# Reading a Protein Interface One Substitution at a Time: A Minibinder for Ribosome-Binding Factor A

The target is ribosome-binding factor A from *Dehalococcoides*, a protein that helps bacteria mature the small ribosomal subunit. The binder is a 65-residue helical minibinder. Structures and outcomes alike come from computer prediction, not measurement, and real binding may differ.

Target sequence: MSRRVKKLNQLFRADISALLQKEVRDPRLDTLLSVNEVDVSEDMRHATVYVSHLAGDEHKDEILAALNAAAGFFRTEIAKKTDIRYMPVFNFIWDDTIERGVRLNTLIDRVTQHQPED

Starting design: SIEEILDELGVHNPFIRIQFRKILELGIIRGDKEAAKELIKEAMKVMPEYIKKILKELEEIIDNQ

Backbone model:
Amino acid sequence: MSRRVKKLNQLFRADISALLQKEVRDPRLDTLLSVNEVDVSEDMRHATVYVSHLAGDEHKDEILAALNAAAGFFRTEIAKKTDIRYMPVFNFIWDDTIERGVRLNTLIDRVTQHQPED
Amino acid sequence: SIEEILDELGVHNPFIRIQFRKILELGIIRGDKEAAKELIKEAMKVMPEYIKKILKELEEIIDNQ
């Protein structure tokens, strides 16, 4: 992954997170919603935004519908702040990394927290 | 520093960042590169592709220490 793409990923993640906290008033989009990562395509036409919710995935369809309905708002507001020639189209998807990693977390904790006295 | 490494890797998910910090501490601070690399291999089996890209970079960092 190029340094330029990594910088854009970080920029968009921060800007989308800030807009969610400060500008978005949809009750489906509360403060427990997390923007975990942004993956900008190599041609910079699309950006996939990975989101999760601290309370779980019970309302993920409603959250994704709200986020994707607001995708134009995010694109427009970020375009005002940046000097990017083409703003990518944002697509929001659910981040299942935590679900995938539950068993792995147990292993990591066991290996890293091992104490000599045990 | 480990926090600088995590920033360069682009690890922003708090859940993943905590776990990768533990792997880095194991491999770099405690010096157990083999245990750290085994944890990375287990993570490779289950994580999404954008995380796998980061895991490959993490393994390289541990190998170069």
């Amino acid at each position: 992954m190029s340094r330029r793409v990594k910088k854009l990923n970080q920029l968009f993640r921060a800007d989308i997170s800030a807009l969610l906290q400060k500008e978005v008033r949809d009750p489906r989009l509360d403060t427990l919603l997390s923007v975990n990562e942004v993956d900008v395509s190599e041609d910079m036409r699309h950006a996939t935004v990975y989101v999760s919710h601290l309370a779980g995935d019970e309302h993920k369809d409603e959250i994704l519908a709200a986020l994707n309905a607001a995708a134009g708002f995010f694109r427009t507001e970020i375009a005002k702040k940046t000097d990017i020639r083409y703003m990518p189209v944002f697509n929001f998807i659910w981040d299942d990394t935590i679900e995938r990693g539950v068993r792995l977390n147990t292993l990591i904790d066991r290996v890293t927290q091992h104490q000599p006295e045990d | 520093s480990i926090e600088e490494i995590l920033d360069e890797l682009g690890v922003h998910n708090p859940f993943i960042r905590i776990q990768f910090r533990k792997i880095l501490e194991l491999g770099i601070i405690r010096g157990d590169k083999e245990a750290a690399k085994e944890l990375i291999k287990e993570a490779m089996k289950v994580m999404p592709e954008y995380i796998k890209k980061i895991l490959k970079e993490l393994e390289e960092i541990i190998d170069n220490q």

In the starting model, the binder lay mainly against the target's helical stretch from Thr97 to Thr112. Binder helix 2 supplied Phe15, Ile16, Gln19, Lys22, Ile23 and Leu26, which ran along that stretch, with Lys22 forming a salt bridge to the target's Asp109. Binder helix 3 added Leu39, Glu42 and Ala43 around the target's Leu104, Leu107, Ile108 and Val111. At the edges, the binder's His12 met the target's Gln10 and Arg13, its Tyr50 reached the target's Glu37, Tyr50, Asp95 and Thr97, and its Glu57 paired with the target's Lys6.

Each candidate below altered the running best, which at first was the starting design. A candidate became the new running best only if it was predicted to bind better; otherwise its substitutions were dropped.

## 1. I16E and I23T

The combined effect of I16E and I23T on binding was predicted to be strongly detrimental compared with the running best. Both positions are on binder helix 2, where Ile16 had packed against the target's Thr97 and Ile23 against its Ile108. The model could place neither Glu16 nor Thr23 with confidence. A likely reason is that both replacements put polar groups where greasy side chains had been, though the pair cannot be separated here.

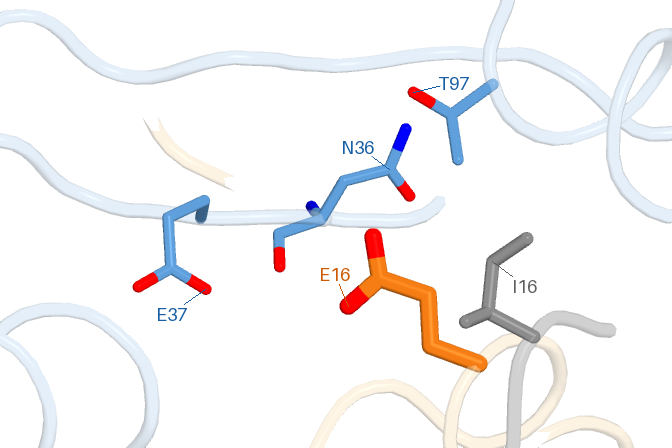
Close-up of I16E, with the old side chain gray, the new one orange, and the target's Asn36, Glu37 and Thr97 blue. In every panel, a dashed line is a polar contact in that particular model; the discussion ignores those that don't recur across predictions.

## 2. I23K

For the binder carrying I23K, association with the target was predicted to be strongly disfavored relative to the running best. Binder Ile23, in the middle of helix 2, had packed on the target's Ile108. Lys23 had no reliable position in the model. Here the substitution stood alone, and the probable problem is a charged side chain facing a hydrophobic neighbor.

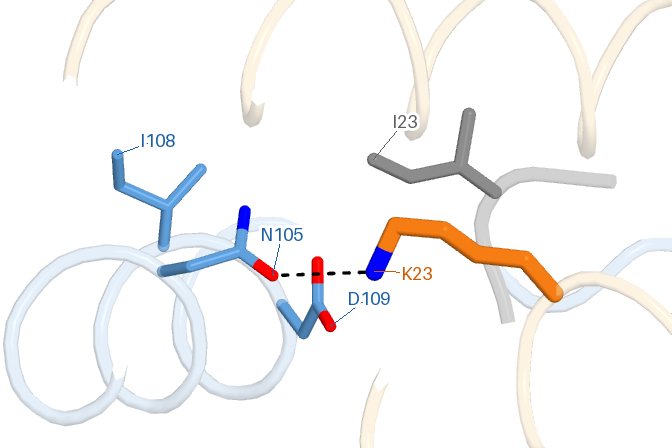
Close-up of I23K beside the target's Asn105, Ile108 and Asp109.

## 3. H12R and V46I

The H12R and V46I variant was scored against the running best, and its predicted binding was judged far better. Both substitutions were carried forward.

His12, in a loop of the binder, had packed on the target's Gln10 and Arg13 and hydrogen-bonded to Arg13. Arg12 still packed on Arg13, despite the like charge, and gained a salt bridge with the target's Glu37. Val46, on binder helix 3, had made only slight contact with the target's Arg100 and Leu104; Ile46 packed on Arg100 and Arg103, and its backbone hydrogen-bonded to Arg100. The new ion pair and the larger hydrophobic side chain may both have helped, but their shares are unknown.

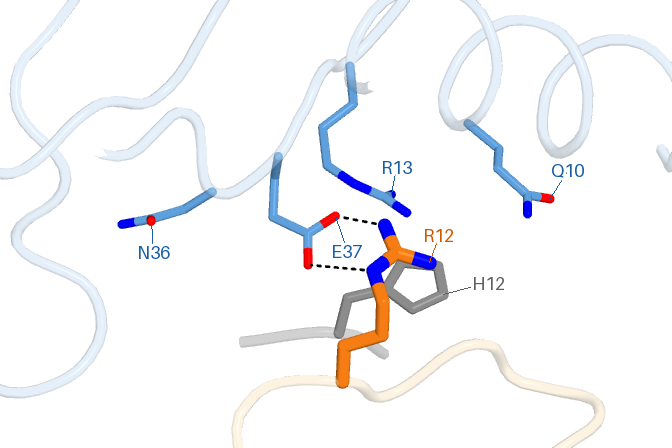
Close-up of H12R with the target's Gln10, Arg13, Asn36 and Glu37.

## 4. F20Q

Predicted affinity for F20Q: a large decline from the running best. Binder Phe20 sits on helix 2 but had no steady contact with the target, and neither did Gln20. The neighboring Gln19 even gained a hydrogen bond to the target's Asn105. The interface contacts therefore don't explain the drop. Phe20 may instead support the binder's own fold, where a polar side chain would fit poorly.

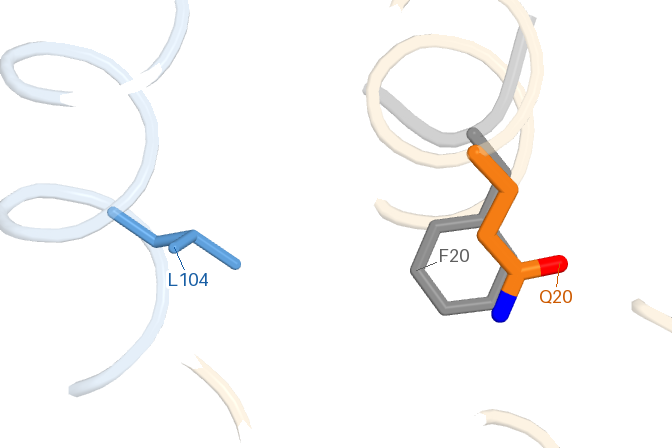
Close-up of F20Q, with the target's Leu104 shown.

## 5. I51T

The effect of I51T on binding was predicted to be detrimental compared with the running best. Ile51, on binder helix 4, had only grazed the target's Thr97, and Thr51 lost even that. Elsewhere, binder Lys22 gained a hydrogen bond to the target's Asn105, while binder Glu57 lost its salt bridge with the target's Lys6. The smaller, more polar threonine may have weakened the packing around helix 4, though so slight a direct contact explains little by itself.

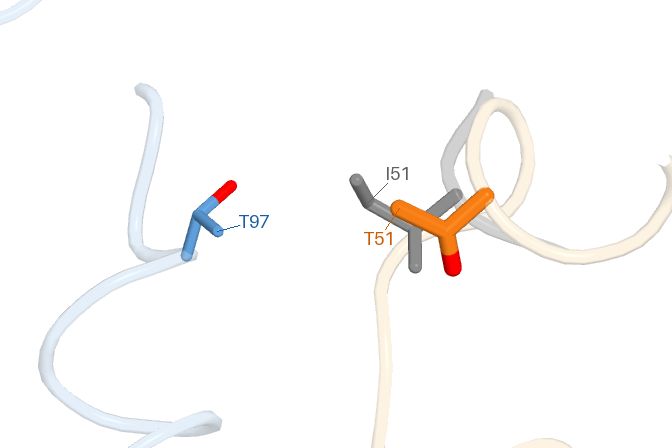
Close-up of I51T near the target's Thr97.

## 6. F15Y

For the binder carrying F15Y, association with the target was predicted to be strongly disfavored relative to the running best. Phe15, near the start of binder helix 2, had packed on the target's Ile98, Gly101, Val102 and Asn105. Tyr15 kept only Ile98. Tyrosine is also aromatic, so the likely culprit is its added hydroxyl, which brings both bulk and polarity to a snug contact.

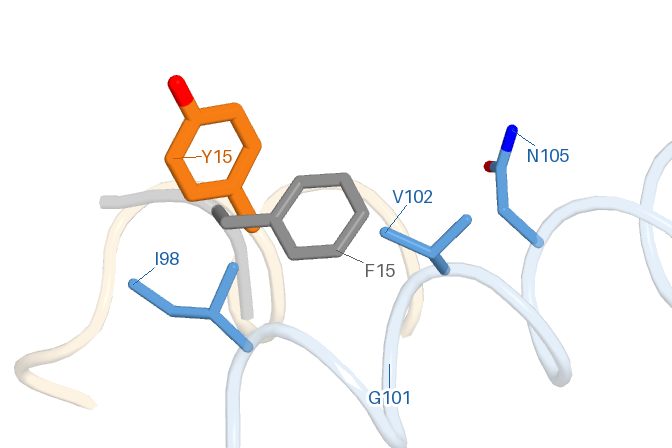
Close-up of F15Y with the target's Ile98, Gly101, Val102 and Asn105.

## 7. Q19E and I46V

The Q19E and I46V variant was scored against the running best, and its predicted binding was judged far worse. Binder Gln19, on helix 2, had hydrogen-bonded to the backbone of the target's Gly101 and packed on Gly101, Leu104, Asn105 and Ile108. Glu19 lost its contacts with Gly101 and Leu104, gained a hydrogen bond to Asn105, and sat near the like-charged Asp109. On helix 3, Val46 kept the backbone hydrogen bond to the target's Arg100 but lost the packing on Arg100 and Arg103. Charge repulsion and a shorter side chain are both plausible causes, and this candidate cannot tell them apart.

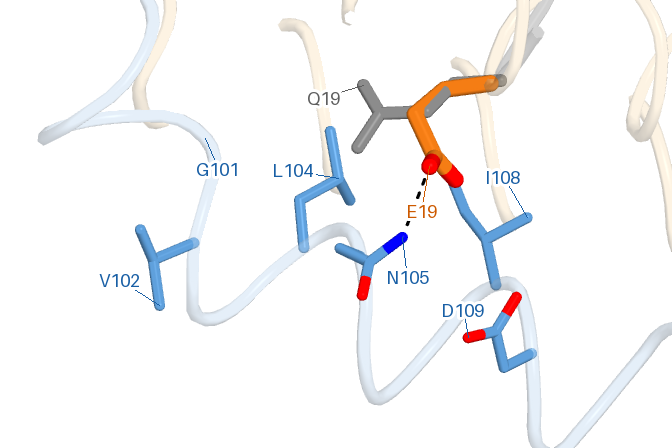
Close-up of Q19E with the target's Gly101, Val102, Leu104, Asn105, Ile108 and Asp109.

## 8. R12N and F15N

Predicted affinity for R12N with F15N: a large decline from the running best. In the binder's loop, Asn12 kept a hydrogen bond to the target's Glu37 but gave up arginine's salt bridge and its packing on the target's Arg13. On helix 2, Asn15 only brushed the target's Ile98, where Phe15 had covered four residues. The loss of size and hydrophobic surface at position 15 probably mattered, but the loss of charge at position 12 may have contributed.

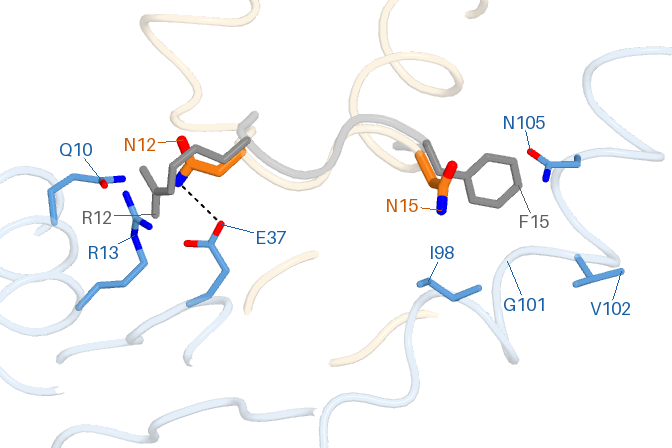
Close-up of R12N and F15N with the target's Gln10, Arg13, Glu37, Ile98, Gly101, Val102 and Asn105.

## 9. R12K and K53N

The combined effect of R12K and K53N on binding was predicted to be strongly detrimental compared with the running best. Lys12 remained near the like-charged Arg13 of the target but lost both the packing there and the salt bridge with Glu37. On binder helix 4, Lys53 had packed on the target's Met1, paired with Asp39 and hydrogen-bonded to the backbone of Val40; Asn53 kept only a faint touch on Met1. The two substitutions together removed two ion pairs, which may account for the drop.

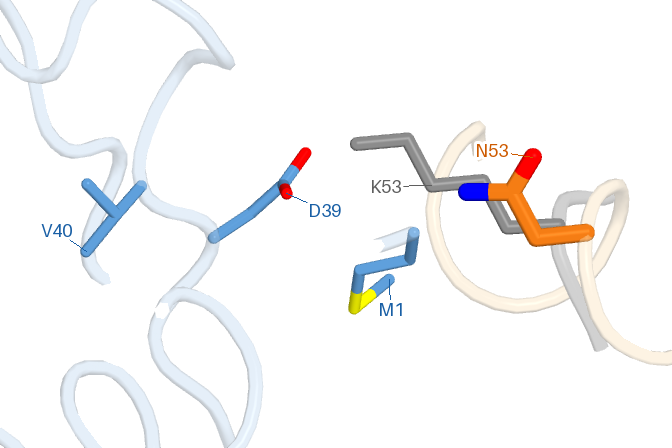
Close-up of K53N with the target's Met1, Asp39 and Val40.

## 10. L39R

For the binder carrying L39R, association with the target was predicted to be strongly disfavored relative to the running best. Leu39, on binder helix 3, had packed on the target's Leu107, Ile108 and Val111. The model gave Arg39 no dependable placement. The natural inference is that a long, charged side chain is a poor match for this hydrophobic patch.

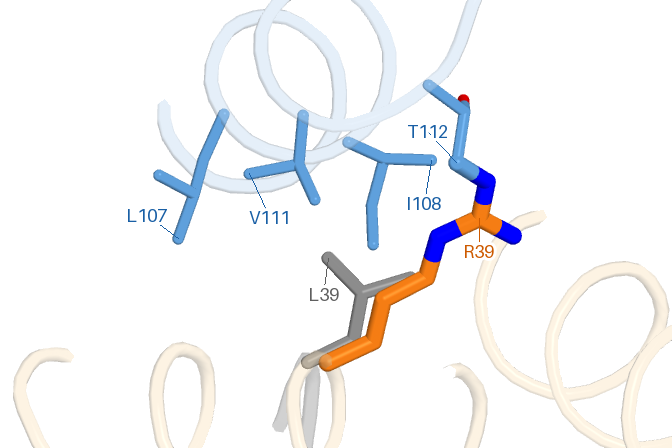
Close-up of L39R with the target's Leu107, Ile108, Val111 and Thr112.

## 11. N13M and E57V

The N13M and E57V variant was scored against the running best, and its predicted binding was judged far worse. In the binder's loop, Met13 packed on the target's Thr97 and Ile98, which Asn13 had barely reached. On helix 4, Val57 had no steady contact, whereas Glu57 had formed a salt bridge with the target's Lys6 and a hydrogen bond to the backbone of Met1. Several helix 2 and helix 3 contacts also disappeared. The lost charge at position 57 may have outweighed the new packing, but the pair was not separated.

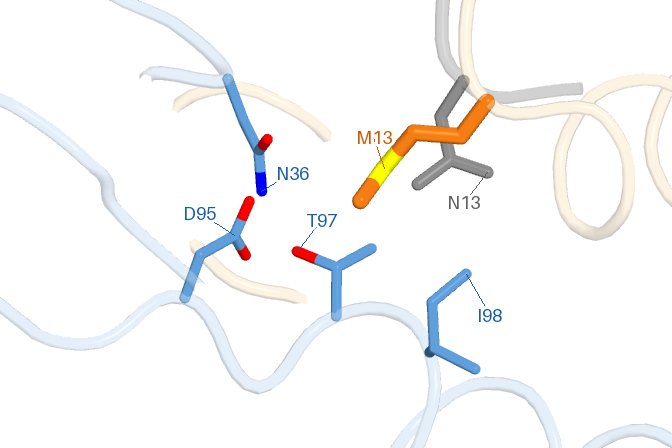
Close-up of N13M with the target's Asn36, Asp95, Thr97 and Ile98.

## 12. I16L

Predicted affinity for I16L: a large decline from the running best. On binder helix 2, Leu16 still packed on the target's Thr97, as Ile16 had. Nearby, however, binder Phe15 lost contact with the target's Val102, and binder Gln19 no longer packed on Gly101. Leucine is as hydrophobic as isoleucine but differently branched, so shape may be what matters here.

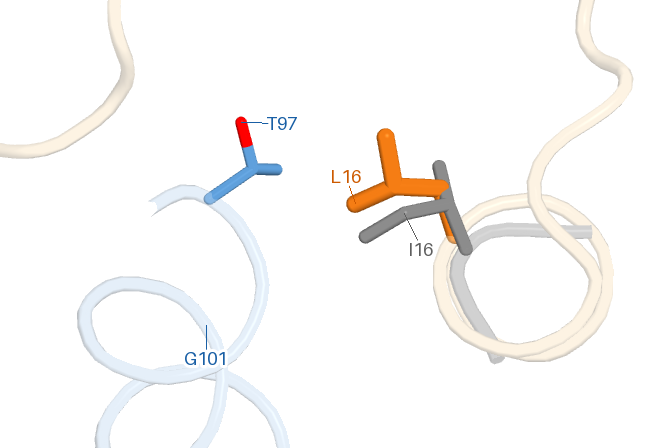
Close-up of I16L with the target's Thr97 and Gly101.

## 13. E8D

The effect of E8D on binding was predicted to be neutral, about level with the running best, so Glu8 stayed. Glu8, on binder helix 1, only skimmed the target's Lys6, and Asp8 did the same. Both side chains carry a negative charge, and with so little contact at stake, the shorter one probably changed little.

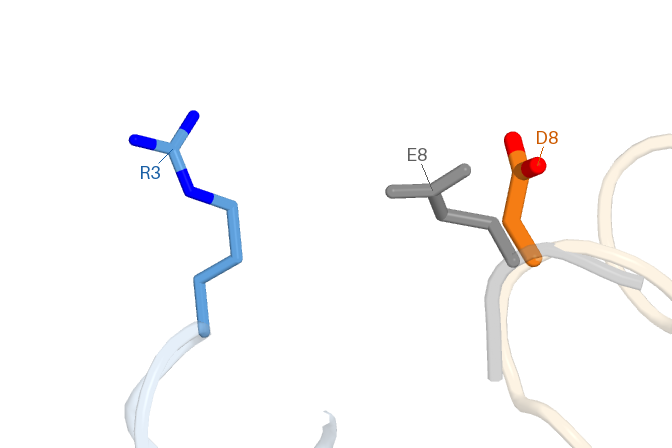
Close-up of E8D near the target's Arg3.

## 14. G27A

For the binder carrying G27A, association with the target was predicted to be favored over the running best, and the substitution was carried forward. Position 27 is on binder helix 2, and neither Gly27 nor Ala27 had steady contact with the target. The interface therefore gives no direct explanation. Alanine generally suits helices better than flexible glycine, so a steadier helix is a reasonable guess.

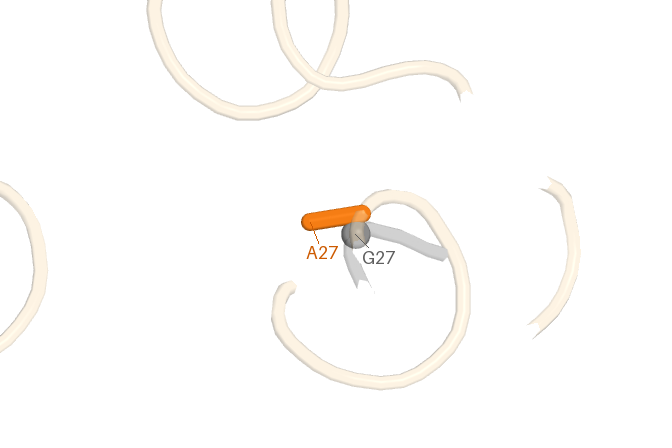
Close-up of G27A, with no target residue close enough to be drawn.

## 15. A43I and Y50H

The A43I and Y50H variant was scored against the running best, and its predicted binding was judged far worse. Ala43, on binder helix 3, had packed on the target's Leu104. Binder Tyr50, on helix 4, had packed on the target's Glu37, Asp39 and Tyr50 and hydrogen-bonded to Thr97. Neither Ile43 nor His50 settled into a trustworthy position. Isoleucine may be too bulky for its site and histidine too small to replace tyrosine, but the blame cannot be divided.

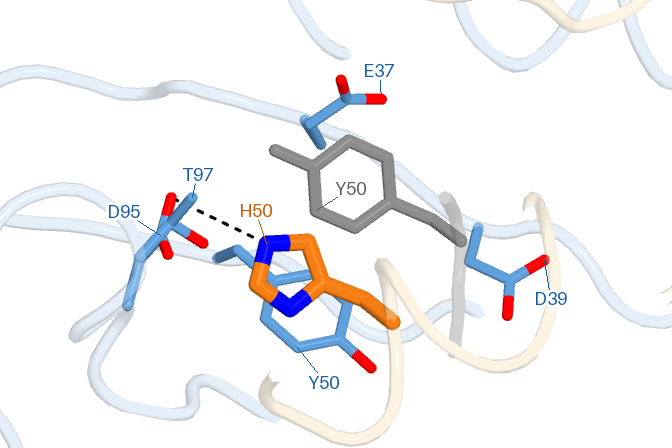
Close-up of Y50H with the target's Glu37, Asp39, Tyr50, Asp95 and Thr97.

## 16. Q19E and K53R

Predicted affinity for Q19E with K53R: a large decline from the running best. On binder helix 2, Glu19 again lost its contacts with the target's Gly101 and sat near the like-charged Asp109, despite a hydrogen bond to Asn105. On helix 4, Arg53 kept the salt bridge with the target's Asp39 but lost the packing on Met1 and Asp39. Repulsion at position 19 is a plausible contributor, though K53R may share the blame.

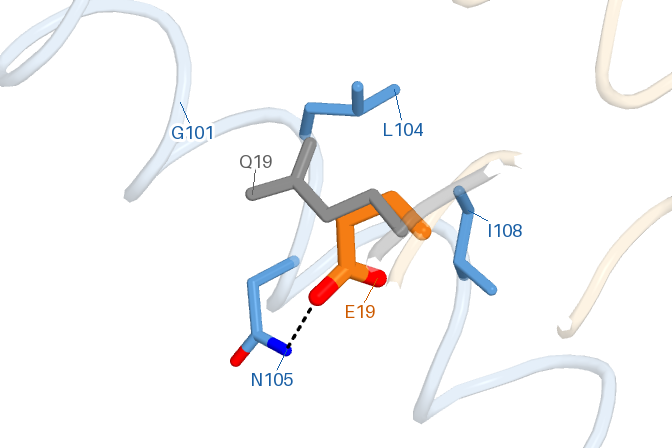
Close-up of Q19E with the target's Gly101, Leu104, Asn105 and Ile108.

## The final design

The overall best was the starting design with H12R, V46I and G27A, predicted to bind far better than the start.

Final design: SIEEILDELGVRNPFIRIQFRKILELAIIRGDKEAAKELIKEAMKIMPEYIKKILKELEEIIDNQ

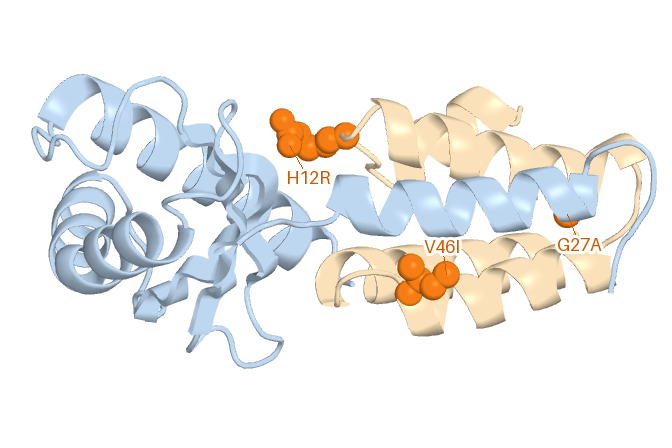
The whole final complex, with the target pale blue, the binder pale orange, and the side chains that differ from the start as orange spheres.

## What this target wants from a binder

The predictions favor a hydrophobic face along the target's stretch from Thr97 to Thr112. The clearest positions are binder Phe15, Ile23 and Leu39: a hydroxyl at 15, or a positive charge at 23 or 39, was strongly disfavored by itself. Ile16 also looks particular, since even leucine fared far worse.

Around that face, the predictions favor polar and charged side chains matched to their neighbors. Neutral Gln19 appears preferable to glutamate near the target's Asp109, though both tests included another substitution. Arg12 near Glu37, Lys53 near Asp39 and Glu57 near Lys6 each form a salt bridge, but their individual worth remains unproven. The same caution applies to Ile46, Ala43 and Tyr50, which were only ever changed alongside something else.

Finally, residues that don't touch the target still count. The predictions favor keeping Phe20 and Ile51 hydrophobic and using alanine rather than glycine at position 27. What to avoid is polarity or charge within the greasy face, like charges near Asp109, and the assumption that one new contact makes up for several lost.